# Shaping a minibinder against a bacterial N-acetyltransferase

A glutamate on one of the target's strands stands out in this site, pairing with several arginines of the starting binder at once. The target is [ribosomal protein bS18]-alanine N-acetyltransferase from Chromobacteriaceae, and the binder is a 94-residue minibinder. All structures and outcomes described here are computed, and none has been tested experimentally.

Target sequence: MSVVRPFSPDDPQRLADIERQAAGHAWSAGQYRDAIAAGYPCYGVFDDSDALQGFMLVMRALDEAEILNIVIAKSNQGLGLGRQLLRHAMLDLAASGCRRLFLEVRESNAPALRLYQHCQFRQCGMRKHYYPTQDGREHAILMEAAL

Starting binder: MTEIERRVDEMLREGEAQGAVFRDNFGNEVTREDIMEIVASADHVYINEEGTRWEFTQRSDDEVLRVRIMRDPETGRLLLAMIIPLPADPSDPV

Predicted structure:
Amino acid sequence: MSVVRPFSPDDPQRLADIERQAAGHAWSAGQYRDAIAAGYPCYGVFDDSDALQGFMLVMRALDEAEILNIVIAKSNQGLGLGRQLLRHAMLDLAASGCRRLFLEVRESNAPALRLYQHCQFRQCGMRKHYYPTQDGREHAILMEAAL
Amino acid sequence: MTEIERRVDEMLREGEAQGAVFRDNFGNEVTREDIMEIVASADHVYINEEGTRWEFTQRSDDEVLRVRIMRDPETGRLLLAMIIPLPADPSDPV
């Protein structure tokens, strides 16, 4: 049984390695180190052996928060862990006084869009031609949820 | 200077007059000029429907610089002006 909790990551390279395997690209270890040093809230989903199965980084400003990155390890994908992680983080952020949560997602990422919509996110804007693709660029969909 | 840039500059000057300190996401102080440089060269501008969240995004090869401005919905006054460096390409759950 997997458990979601806040945690303080201490291995930026491990986070980068998990992301690269999961997505084929990743923030650098240095970018993860900077996020940790900035004190960004981090949530992890852990298995029965306390092994990290996925994680989520959030930035807070006033009573708002933004998901900066959310990653489920490749071997743990397709098991509903992303939803479990996101729902727990939303409850924890709400309990700490956050009133809105924002994110950005590639227009082409239909599975992520569906997951976010099921978690009460709605589109609130768009950045046109924002994300690179193989042949050009695609829009970023901006989404928000009330907490 | 565009009308949006002028409005941002005005908000920042009013905020300074009220004692606001502008920061990056690490807590380092930044100047109004630092913010305006990003605003003026932004590739992407987002203003929410209520006008309470303004975002100006400048891309480089491997990272994004974003200015986020938050305004009080009741008064229109500056609540936050922040420079946020971000990695260029985040992941999503699958």

Each design is compared with the parent sequence, the best binder up to that point. Changes are always made in the binder.

## The C-terminal tail

The first design carries P93->N, replacing a proline that rests against target I70, G82, L115 and Y116. Predicted recognition equals that of the parent sequence, which is kept. The asparagine meets target A22, A23 and the I72 backbone, but binder D92 loses its hydrogen bond to target N109, perhaps cancelling the gain.

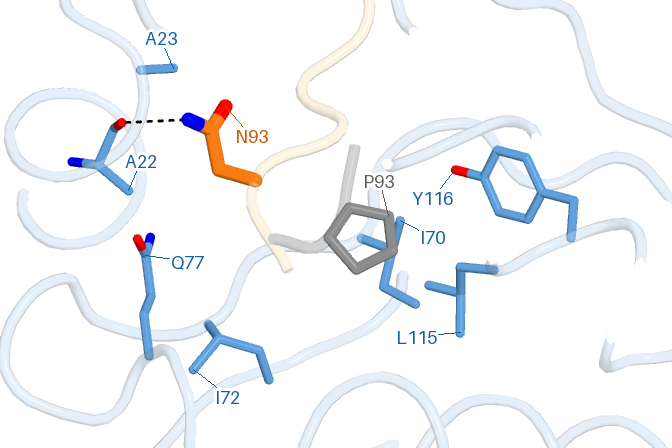
P93->N near target A22, A23 and I72, with the old side chain gray, the new one orange and target residues blue. These views use one predicted model apiece and draw its polar contacts as dashes; a bond that most other predictions lack is treated as absent in the text.

D89->E lengthens an acid that touches target H25 and forms a salt bridge with R106. The change is expected to leave affinity intact. Glutamate keeps the bridge and trades target H25 for Y131.

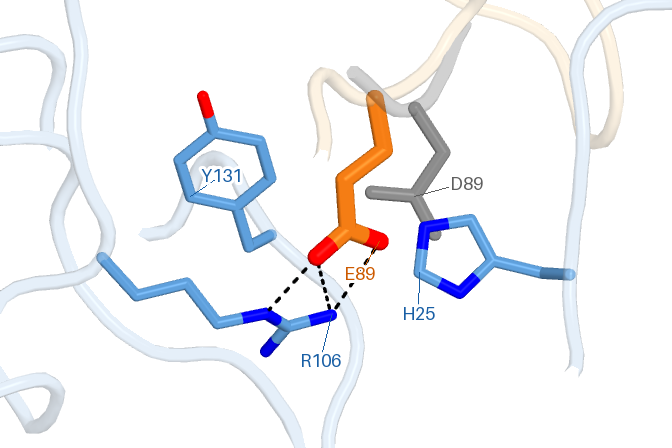
D89->E beside target H25, R106 and Y131.

D89->W replaces the same aspartate with a large aromatic residue. This variant is predicted to bind on par with the parent sequence. Its backbone hydrogen-bonds to target W27, and the lost salt bridge appears dispensable.

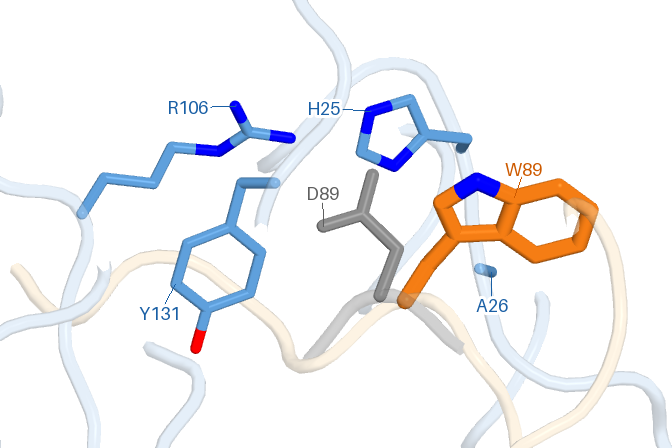
D89->W beside target H25, A26 and R106.

P90->R and D92->Q together replace a proline lying on target Y131 and an aspartate hydrogen-bonded to target N109 and Y116. Predicted binding moves upward, and this design becomes the parent sequence. The arginine pairs with target E66 and E104. The glutamine keeps the bond to target Y116, contacts V105 and bonds to the I70 and E104 backbones. Both complementary charge and longer reach could help, and this design cannot separate them.

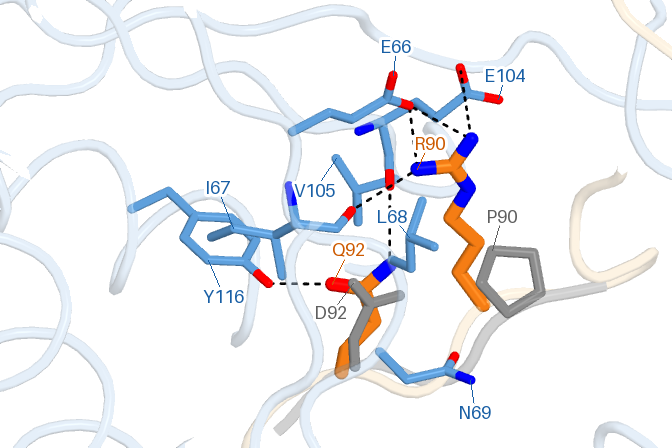
P90->R and D92->Q among target E66, E104, V105 and Y116.

## The sheet and its neighbouring loops

N25->L alters a residue that hydrogen-bonds to target Y40 and touches M59, while L86->I alters one that only grazes target W27 and L68. Once both are introduced, the binder is predicted to be weaker, and they are dropped. The new leucine still touches target Y40 and M59 but bonds only through its backbone, and the isoleucine finds no stable partner. Either the lost amide or the added branching near the tail may be responsible.

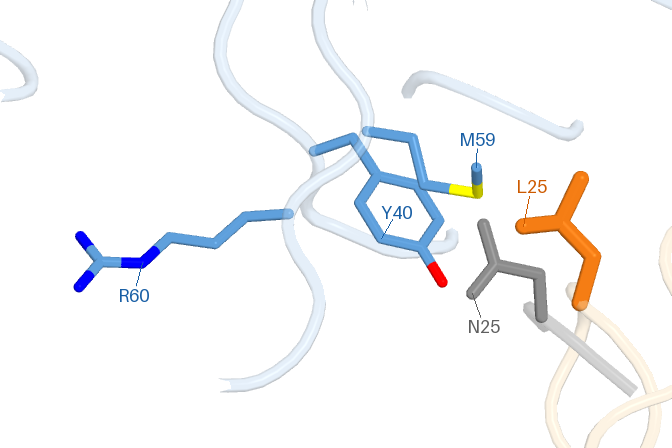
N25->L beside target Y40 and M59.

L80->F enlarges a residue just within reach of target A61 and L62. In modelled binding, it matches the parent sequence. The ring settles against both, but binder M70 loses contact with target L62 and E64, suggesting an even exchange.

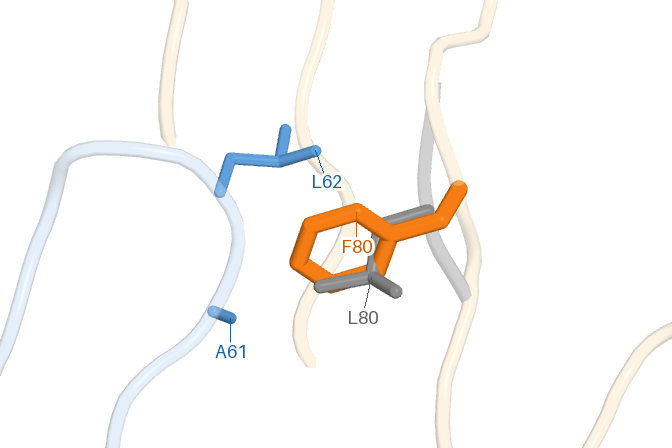
L80->F beside target A61 and L62.

R90->W removes the arginine paired with target E66 and E104. Predicted recognition is equal to that of the parent sequence. Tryptophan merely brushes target H25, R106 and Y131, so the arginine's salt bridges seem inessential.

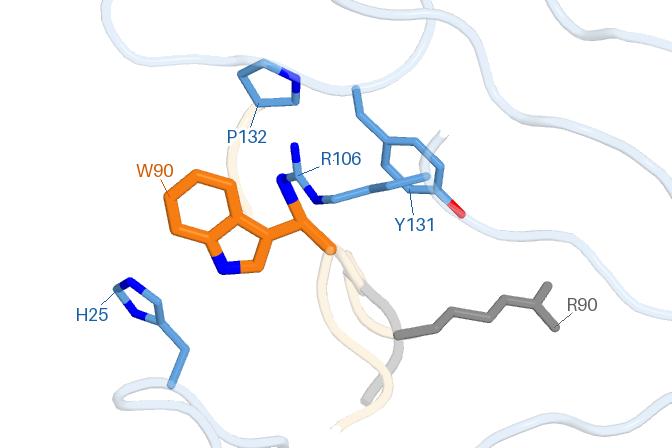
R90->W near target H25, R106 and Y131, with the old binder laid onto the new pose.

M70->L changes a residue against target L62 and E64, while R90->P withdraws the arginine from the target's acidic patch. Affinity is expected to hold. Leucine keeps both contacts, and proline lies against target W27 and N69. This points to binder Q92 as the likelier source of the earlier gain, although D92->Q is never tested alone.

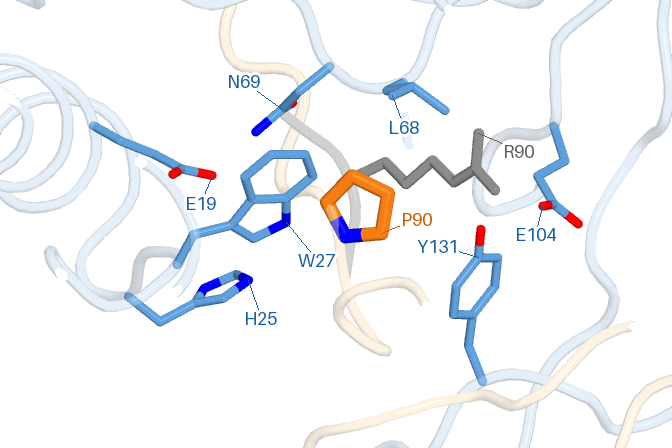
R90->P among target W27, N69 and E104.

R53->V removes a salt bridge to target E64 and packing against F102, and P87->L replaces a proline resting on target W27. The variant is predicted to show weaker binding than the parent sequence, and is set aside. Valine scarcely reaches target E64 and R100, and leucine only skims target L68. Lost charge pairing, lost proline packing or a looser tail could each explain the decline.

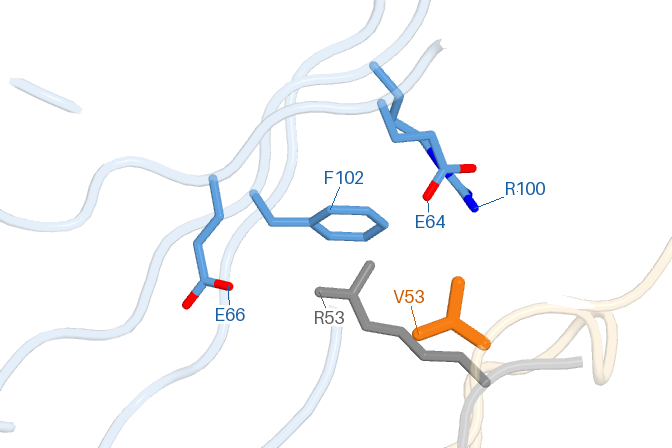
R53->V near target E64, R100 and F102.

R90->P again removes the bridges to target E66 and E104, now with S91->D, which replaces a serine bonded to target E19, N69 and I70. Predicted binding moves in neither direction. Proline makes little contact, while aspartate finds target A23, N109 and a salt bridge with R106, possibly compensating.

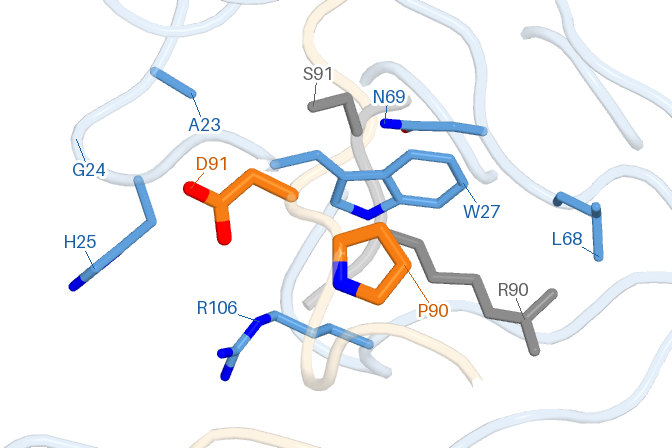
R90->P and S91->D near target A23, N69 and R106.

## The tip of the tail

P93->N returns, again replacing the proline against target I70, G82, L115 and Y116, but now in a binder carrying R90 and Q92. Once it is introduced, the binder is predicted to be tighter, and it becomes the parent sequence. The asparagine contacts target A22 and A23, hydrogen-bonds to the A22 backbone, and pairs its own backbone with those of I70 and I72. Since the same change was neutral earlier, its benefit probably depends on how the neighbouring residues position the tail.

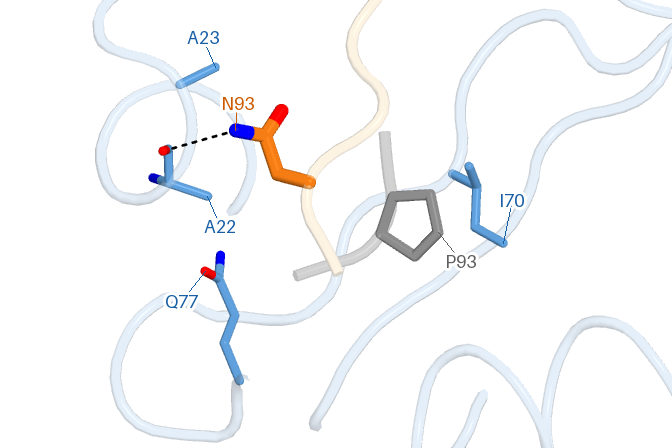
P93->N near target A22, A23 and I70, with the old binder laid onto the new pose.

## The first strand, the sheet face and the tail

N25->Q lengthens the amide bonded to target Y40, and H44->Y enlarges a ring lying on target Y130. The pair matches the parent sequence in computed binding. Glutamine keeps a bond to target Y40, and tyrosine adds target R127 and the H129 backbone. Binder T57 loses contact with target Y130, a possible offset.

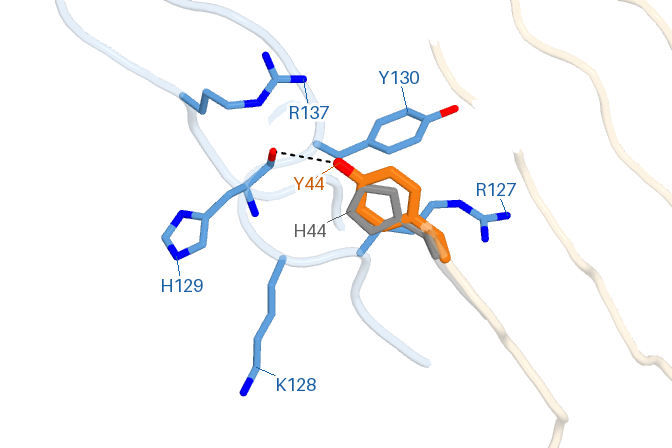
H44->Y beside target R127, H129 and Y130.

Y46->W changes a residue touching target C124 and L142, alongside M70->L at target A61, L62 and E64. Predicted recognition is level with the parent sequence. Tryptophan preserves the hydrogen bond to the target C124 backbone and adds G125, while leucine gives up target A61. Both seem to be adequate substitutes.

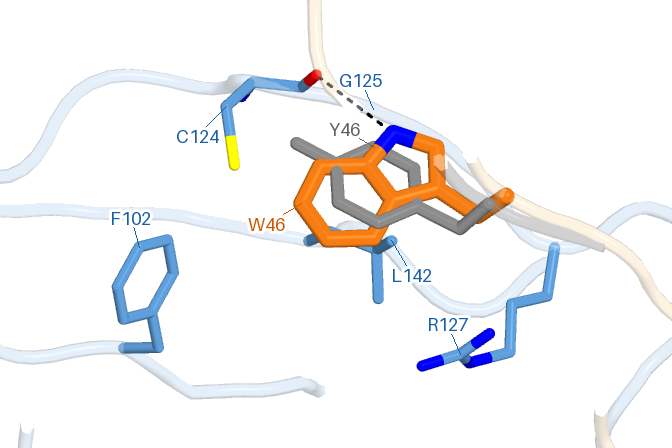
Y46->W beside target C124, G125 and L142.

R66->D reverses a charge paired with target E66 and E104, and S91->F removes the hydroxyl near target E19. Affinity is expected to remain intact. Aspartate has no lasting partner, whereas phenylalanine lies along target H25, A26 and W27. New packing may balance the lost bridges, as may relief of the old arginine's repulsion from target R127.

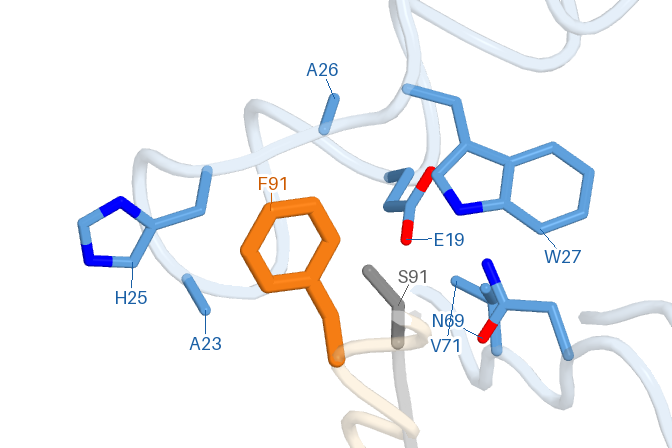
S91->F near target E19, H25, A26 and W27.

H44->Y alone replaces the histidine on target Y130. Binding is expected to be on par with the parent sequence. Tyrosine again adds target R127 and the H129 backbone, and the contacts do not explain why this brings no gain.

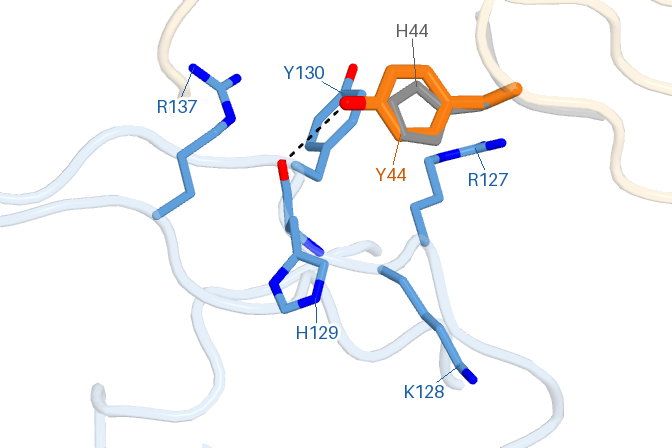
H44->Y among target R127, K128, H129 and Y130.

Y46->F removes the hydroxyl from a residue bonded to target C124, and V94->M lengthens one nestled among target I70, G82, P111 and L115. Predicted binding shows no shift. Phenylalanine keeps its packing without the bond, and methionine exchanges target P111 for I72 and A112. Hydrophobic contact may suffice at both positions.

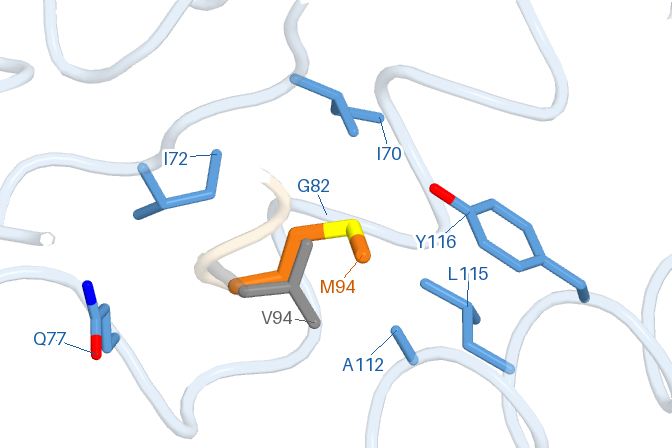
V94->M among target I70, I72, A112 and L115.

H44->Q puts an amide in place of the ring on target Y130. Its modelled binding matches the parent sequence. Glutamine keeps that contact and adds target R127 and the K128 backbone, suggesting a tolerant position.

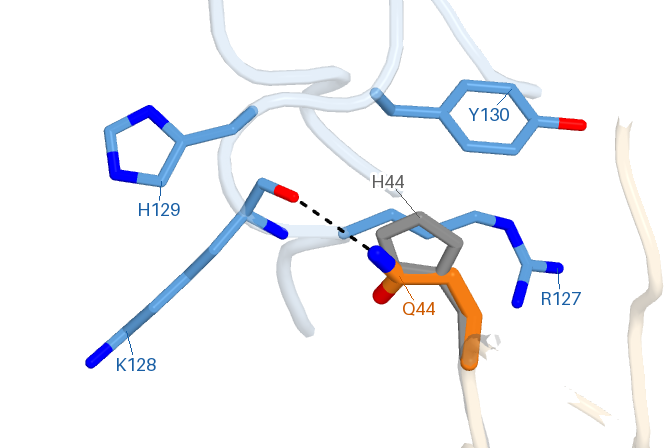
H44->Q beside target R127, K128 and Y130.

## The interface as a whole

The best design carries P90->R, D92->Q and P93->N. It is predicted to bind far better than the starting binder, and its interface is modelled with confidence.

Final binder: MTEIERRVDEMLREGEAQGAVFRDNFGNEVTREDIMEIVASADHVYINEEGTRWEFTQRSDDEVLRVRIMRDPETGRLLLAMIIPLPADRSQNV

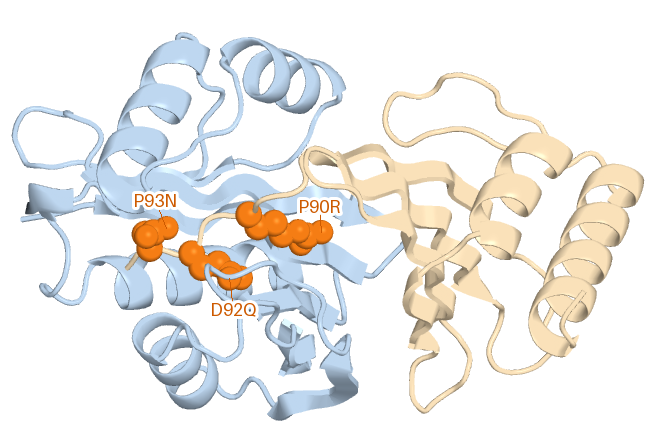
The final complex, with the target pale blue, the binder pale orange and side chains that differ from the start as orange spheres.

The predictions favor a tail that hydrogen-bonds to the target's backbone, with glutamine at binder position 92 and asparagine at 93 used together. A hydrophobic residue at 94, valine or methionine, then lies against target I70 and L115. Binder R90 complements target E66 and E104 but is replaceable, and positions 89 and 91 accept varied side chains in the settings tried.

On the binder's sheet, the predictions support an aromatic residue at 46, methionine or leucine at 70, and arginines facing target E64 and E66, while position 44 is permissive. They favor keeping binder N25 at target Y40, binder R53 at target E64, and binder L86 and P87 at target L68 and W27. The changes to avoid are N25->L with L86->I, and R53->V with P87->L, although neither predicted loss can be assigned to a single residue.